# Substitutions in a minibinder against a DUF6894 family protein

The surface covered by this binder had two parts: an exposed β-strand near the target's C-terminus, and a neighboring helix, charged at one end and rich in alanine toward the other. The target was a DUF6894 family protein from Methylobacterium, or possibly one domain of it.

Target sequence: MKRDLVEPSIGKQMQRFYFDVQNDEAETDHVGVLCRDLDGVRACAVRTAACIAAEEAALRSHYHIIIIVRNEDGQTVFKTSLHIASV

The 66-residue minibinder paired its second strand with the target's strand and laid its helix against the target's helix.

Starting binder sequence: NPSEIRVFEATYYVRIRHGGLVVELRKTLTLNVEEPSEELIERFYRAAREDAEAIAEVVARALAAQ

Co-folded model of the target and the binder:
């Protein structure tokens, strides 16, 4: 993936990001994930959302998932809201 | 060393149909950067469709395994 070569120097300073989940319940992430840059954060958020969505699909035909990503300073840097419906 | 910090917010919406699923994705990106490039913003918008497709595919595979 040649697009990631635009930011090679960022890989030397990994930063921890926290992925809070809001579906039927609010779940605060106290562990976090080390990410090199915002592309890594986005990939992790997508993976997290996909895993939750796959689990929810077994339970209901209509669901909503919110992922809120915070940095080490507690600032929200990224938010993903999903609405999924099966017919 | 600029003292100005800009909060960048971008919201986009993508709807994907995939094997009997509809995935509607809305993303908001908040950055504490001084000057986000137009290329970064465009890449973020383009990635929204890719993200929605990736999620829809994972869900579809999970349902097909039932």
């Amino acid at each position: 993936m040649k697009r990631d070569l635009v930011e090679p120097s960022i890989g030397k300073q990994m930063q921890r990001f926290y992925f809070d989940v809001q579906n039927d319940e609010a779940e605060t992430d106290h562990v976090g994930v080390l990410c090199r840059d915002l592309d890594g954060v986005r990939a992790c958020a997508v993976r997290t959302a996909a895993c939750i969505a796959a689990e929810e699909a077994a339970l209901r035909s209509h669901y909503h998932i919110i992922i809120i990503v915070r940095n080490e300073d507690g600032q929200t840097v990224f938010k993903t809201s999903l609405h999924i419906a099966s017919v | 060393n600029p003292s100005e910090i800009r909060v960048f917010e971008a919201t986009y919406y993508v709807r994907i149909r995939h094997g009997g699923l509809v995935v509607e994705l809305r993303k908001t990106l908040t950055l504490n950067v001084e000057e986000p490039s137009e290329e970064l913003i465009e890449r973020f918008y383009r990635a929204a469709r890719e993200d929605a497709e990736a999620i829809a595919e994972v869900v579809a595979r999970a349902l097909a395994a039932q």

All structures were modeled, and every effect on binding was estimated from them without an experimental test. Each design was made from the parent sequence, meaning the best one so far, and only substitutions in a design predicted to improve on it were carried forward.

## Lys27 to Asn

Lys27, on the binder's strand, lay against target Phe78 and near the like charge of target Arg42. Substituting Asn gave a predicted gain in affinity and was carried forward. Asn27 kept the Phe78 contact and hydrogen-bonded to target Thr80, while binder Glu50 gained a salt bridge with Arg42. Relief of charge repulsion and the new hydrogen bond probably both helped.

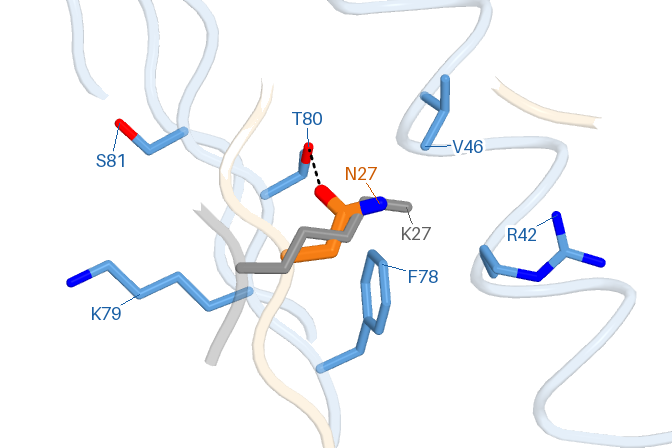
Lys27 to Asn near target Arg42, Phe78 and Thr80, with the old side chain gray, the new one orange and target residues blue. Only one of the repeated predictions is pictured each time, with dashes for its possible hydrogen bonds; the text goes by what most predictions agree on, which may be fewer bonds.

## Thr30 to Val

Binder Thr30 shared a backbone hydrogen bond with target Val77. The Val variant showed much better predicted binding and became the parent sequence. Val30 preserved that bond and settled against target Thr76 and Val77. Valine has threonine's strand-favoring branched shape with a methyl in place of the hydroxyl, which may have suited these nonpolar contacts.

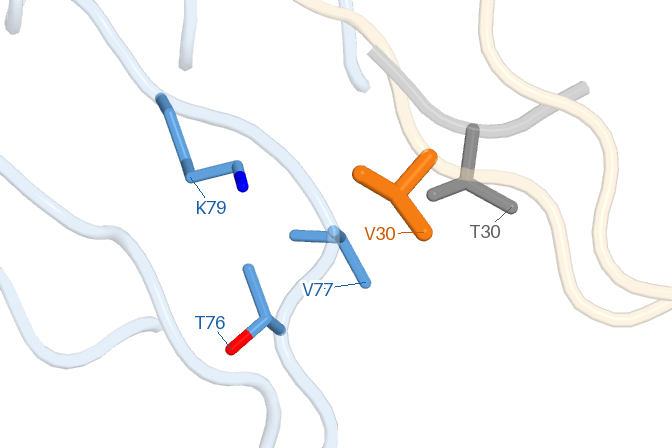
Thr30 to Val beside target Thr76, Val77 and Lys79.

## Asn32 to Arg and Glu50 to Arg

Asn32 on the binder's strand only grazed target Gln75 and Thr76, while Glu50 on its helix formed a salt bridge with target Arg42 near the like-charged target Asp39. Versus the parent sequence, the design with Arg at both positions was predicted to be the stronger binder, and both substitutions were kept.

Arg32 lay along Gln75 and hydrogen-bonded to the Thr76 backbone. Arg50 gave up the salt bridge and put positive charge near Arg42. Position 32 looked the likelier source of the gain, but the paired change left the credit unassigned.

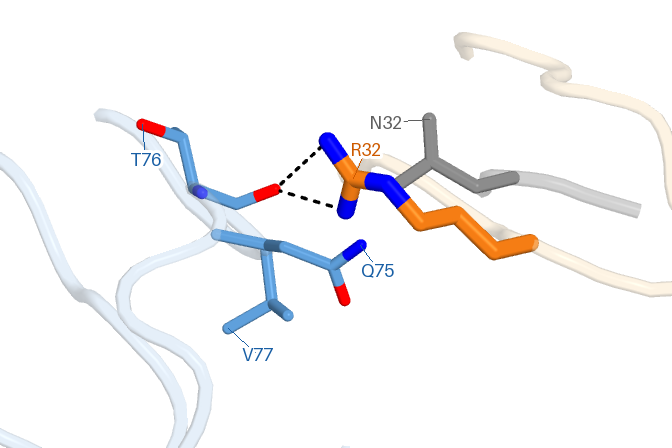
Asn32 to Arg beside target Gln75, Thr76 and Val77.

## Leu21 to Val

Leu21, at the start of the binder's pairing strand, rested on target Ser86. With Val there, the modeled binder ended up binding about as well as before. Val21 only brushed target Ile84 and Ala85, suggesting that the leucine contact had contributed little.

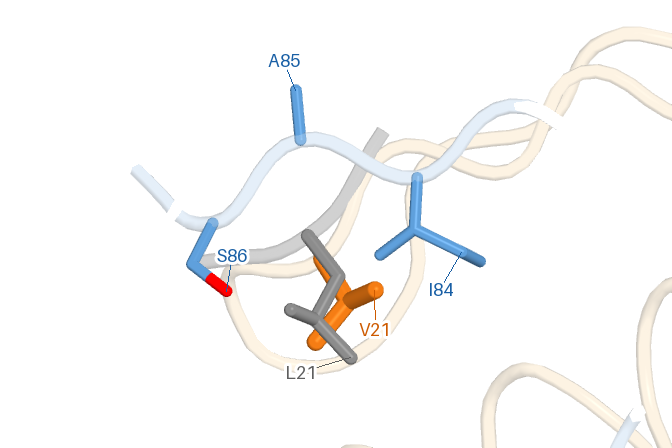
Leu21 to Val near target Ile84, Ala85 and Ser86.

## Asp51 to Ile

Asp51, on the binder's helix, touched target Val46 and formed a salt bridge with target Arg42. Substituting Ile led to a large predicted loss of affinity. Ile51 contacted Arg42 and target Phe78, while binder Phe44 and Ala47 lost their contacts with that pair. Nonpolar packing apparently could not replace the charge interaction.

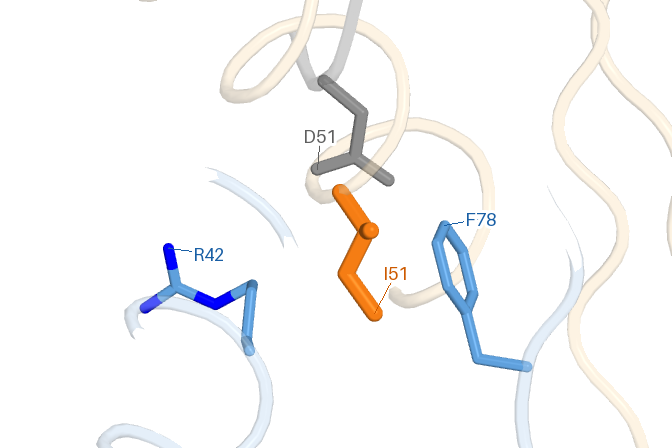
Asp51 to Ile near target Arg42 and Phe78, with the old binder superimposed on the new pose.

## Phe44 to Asn

Phe44, on the binder's helix, met the ring of target Phe78. The Asn variant showed poorer computed binding. Asn44 scarcely reached target Arg42 or Phe78, and a new salt bridge from binder Arg43 to target Asp39 seemed insufficient to offset the lost aromatic contact.

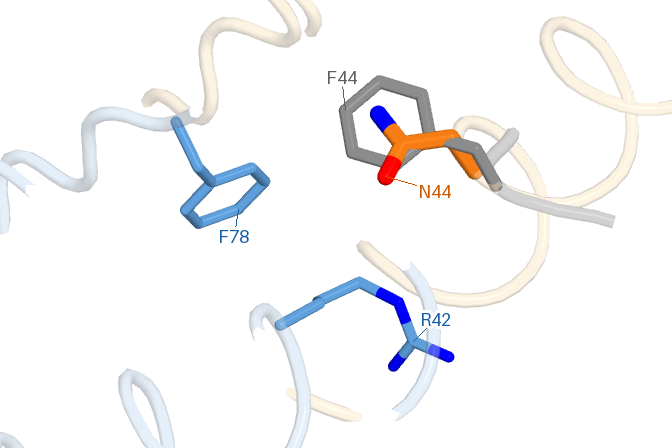
Phe44 to Asn near target Arg42 and Phe78.

## Asn27 to Ser

Binder Asn27 touched target Phe78 and hydrogen-bonded to target Thr80. Compared with the parent sequence, the Ser variant was expected to be about an equally good binder, so Asn stayed. Ser27 reproduced both interactions, supporting the idea that a small, neutral hydrogen-bonding side chain suited this site.

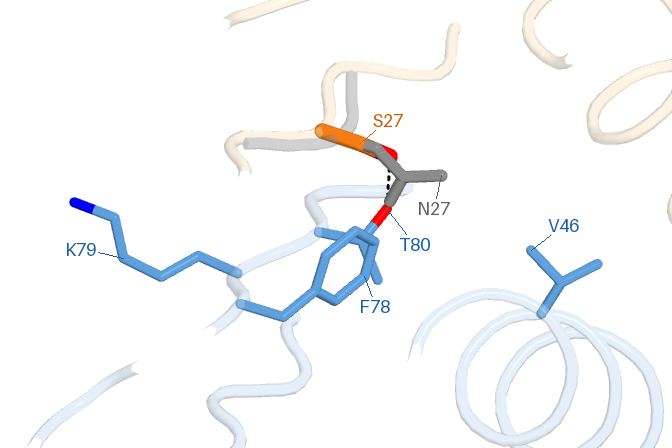
Asn27 to Ser near target Val46, Phe78 and Thr80.

## Leu21 to Glu

Binder Leu21, in contact with target Ser86, was changed to Glu. The design ended up binding worse in the prediction. Glu21 made little contact with Ser86, and the strand pairing slipped by two residues: binder Val22 bonded to target Val87 instead of Ala85, which now paired with binder Glu24. Since Val had been tolerated, the added charge may have disfavored the original alignment.

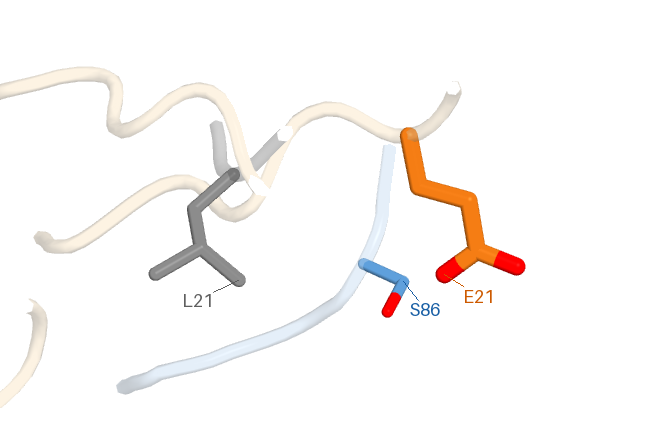
Leu21 to Glu near target Ser86, with the old binder superimposed on the new pose.

## Val58 to Ile

Val58, on the binder's helix, sat against target Ala50. Substituting Ile left predicted affinity about level. Ile58 touched the same alanine, so its extra carbon apparently added little.

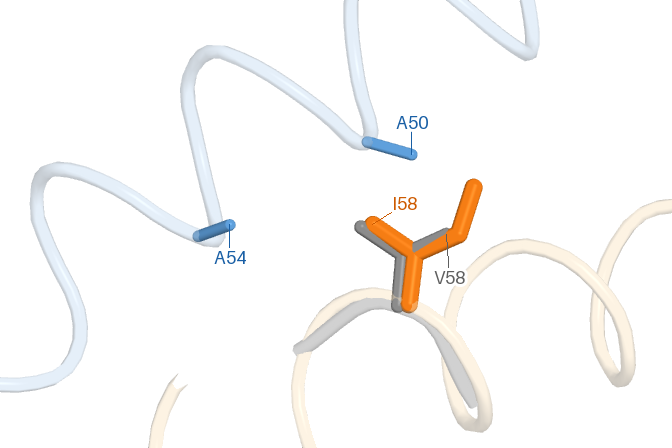
Val58 to Ile near target Ala50 and Ala54.

## Ile55 to Gly

Binder Ile55 spanned Val46 and Ala50 on the target's helix and Leu82 on the target's strand. The Gly variant showed weaker predicted binding. Gly55 retained only a marginal contact with Val46, and neighboring contacts rearranged. Removing the side chain probably left a hydrophobic gap, and glycine may also have destabilized the binder's helix.

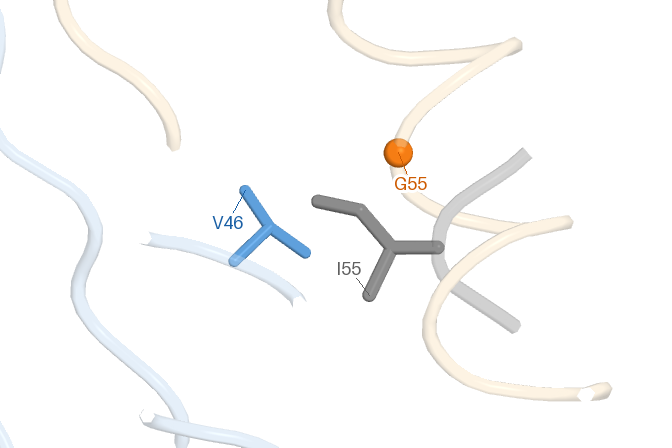
Ile55 to Gly near target Val46, with the old binder superimposed on the new pose.

## Ile55 to Phe

The same binder Ile55, nestled among target Val46, Ala50 and Leu82, was changed to Phe. Against the parent sequence, this design was predicted to be much the weaker binder. Phe55 still contacted Ala50 and Leu82, but no longer Val46. That alone hardly explained so large a loss, although a rigid ring may have fitted the space poorly.

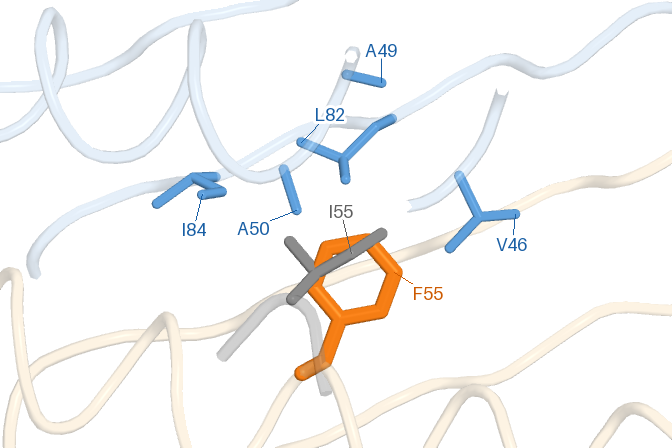
Ile55 to Phe among target Val46, Ala49, Ala50, Leu82 and Ile84.

## Leu29 to Val

Leu29 reached from the binder's strand to target Leu38 and Phe78. With Val, the modeled binder ended up binding worse. Val29 only skimmed those residues and target Val77, suggesting that reach mattered more here than valine's preference for strands.

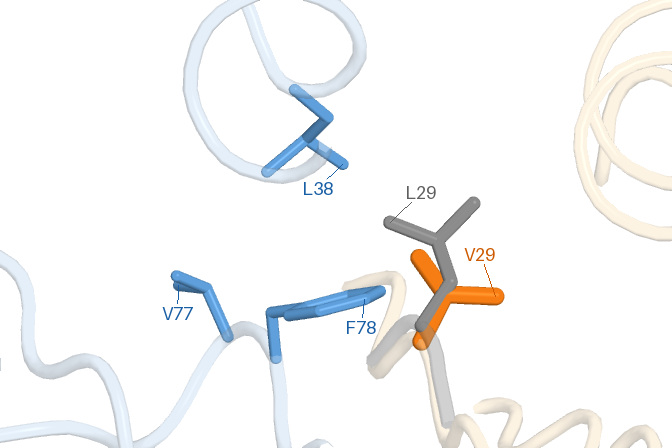
Leu29 to Val near target Leu38, Val77 and Phe78.

## Arg32 to Gly

Binder Arg32 lay along target Gln75 and bonded to the backbone of target Thr76. Substituting Gly produced a large drop in predicted affinity. Gly32 held no lasting contact with the target. This supported a role for the arginine's interactions, though glycine's flexibility could also have loosened the strand.

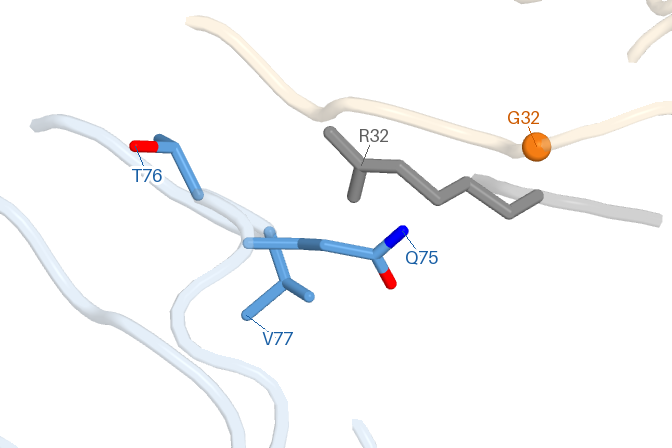
Arg32 to Gly beside target Gln75, Thr76 and Val77.

## Arg26 to His

Binder Arg26 paired through its backbone with target Ser81. The His variant showed essentially unchanged computed binding. His26 kept the hydrogen bond, which presumably depended little on which of these side chains was present.

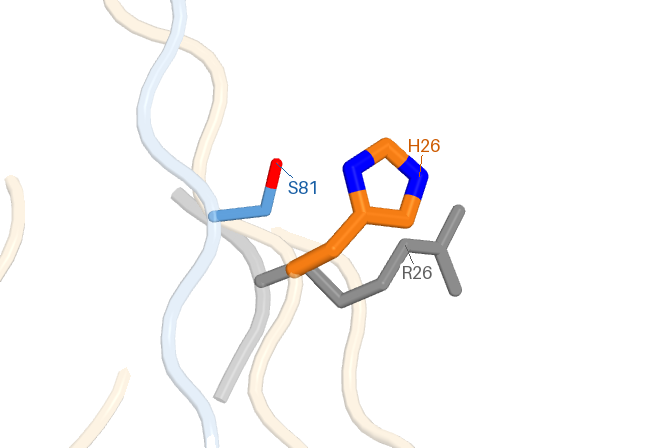
Arg26 to His beside target Ser81.

## Leu31 to Ala

Leu31, on the binder's strand, had only a faint contact with target Leu38. Relative to the parent sequence, the Ala variant was expected to be the weaker binder. Ala31 made no persistent target contact, and binder Leu29 lost its hold on Leu38. Leu31 may therefore have acted indirectly, by positioning its neighbors.

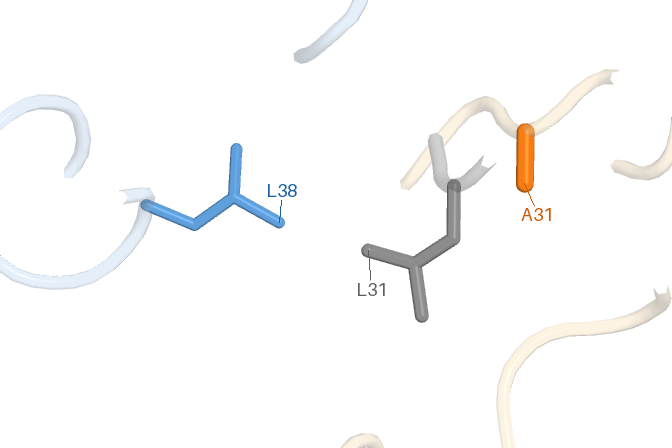
Leu31 to Ala near target Leu38.

## Ala47 to Val

Ala47, on the binder's helix, leaned against target Arg42. With Val in its place, the design was predicted to bind about as well as before. Val47 kept that contact and added none, suggesting room for a somewhat larger side chain but no reward for it.

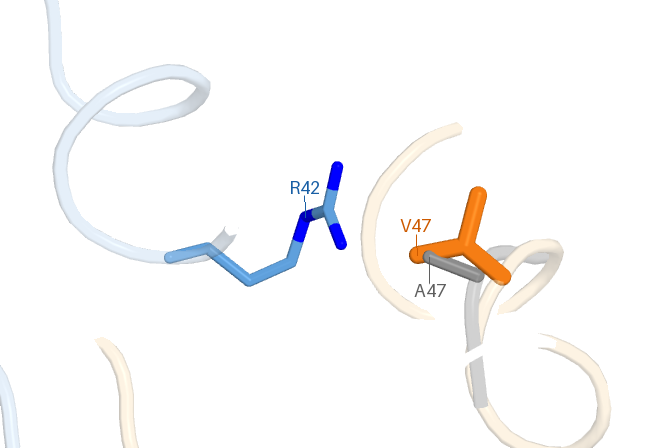
Ala47 to Val beside target Arg42.

## Asp51 to Met

Binder Asp51, the salt-bridge partner of target Arg42 and a neighbor of target Val46, was changed to Met. The result was a large predicted loss of affinity. The binder shifted, and Met51 lay against Arg42 and target Phe78. Flexible Met fared like branched Ile, pointing to the missing carboxylate as the likely common cause.

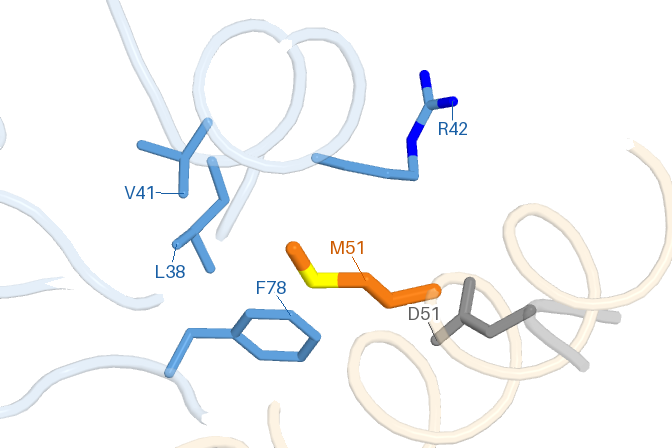
Asp51 to Met near target Leu38, Val41, Arg42 and Phe78, with the old binder superimposed on the new pose.

## Val58 to Ala

Binder Val58, resting on target Ala50, was shortened to Ala. This variant showed about the same predicted binding as the parent sequence. The new alanine only lightly touched target Ala50 and Ala54, while binder Gln66 gained a contact with target Ala58. With both Ile and Ala tolerated, exact size seemed unimportant here.

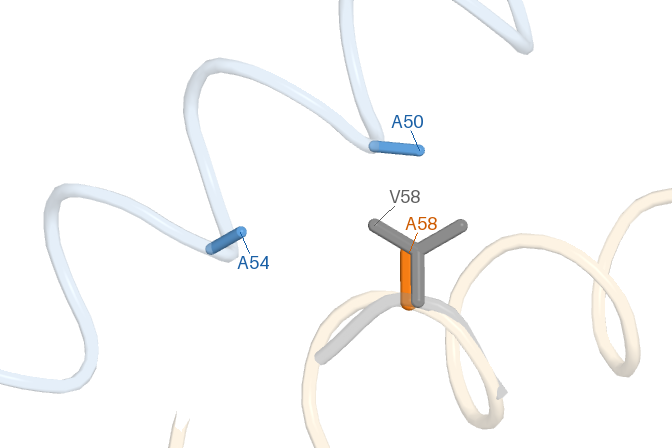
Val58 to Ala near target Ala50 and Ala54.

## The resulting design and the target's preferences

The best design carried Lys27 to Asn, Thr30 to Val, Asn32 to Arg and Glu50 to Arg. It was predicted to bind far better than the starting sequence, and its interface was modeled with confidence.

Final binder sequence: NPSEIRVFEATYYVRIRHGGLVVELRNTLVLRVEEPSEELIERFYRAARRDAEAIAEVVARALAAQ

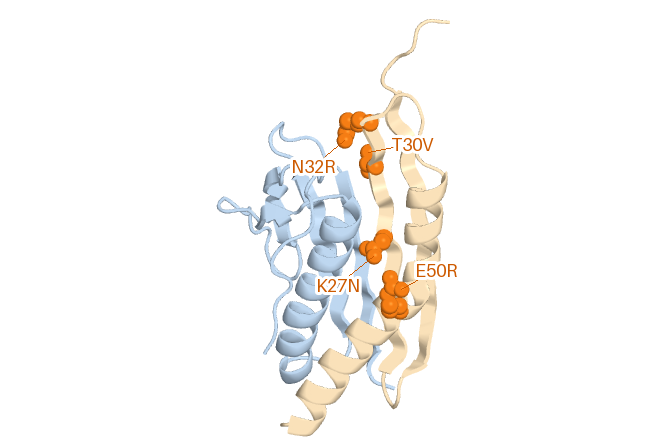
The final complex, with the target pale blue, the binder pale orange and side chains that differ from the start as orange spheres.

The predictions favored a binder that paired its backbone, from residue 20 to 30, with the target's edge from Val87 to Val77. Along that binder strand, they favored a small neutral hydrogen-bonding residue at 27, leucine's reach at 29 and Val over Thr at 30. They also favored a supporting Leu at 31 and an Arg at 32 that reached the target's Gln75 and Thr76.

On the binder's helix, the predictions favored Asp51 opposite target Arg42, an aromatic Phe44 against target Phe78, and a medium-sized aliphatic Ile55 between the target's helix and strand. Binder positions 26, 47 and 58 tolerated the substitutions tried, and Arg50 was never assessed alone. The binder features to avoid, by these predictions, were Lys at 27, Glu at 21, a nonpolar residue at 51, Gly or Phe at 55, and the smaller side chains tried at 29, 31, 32 and 44.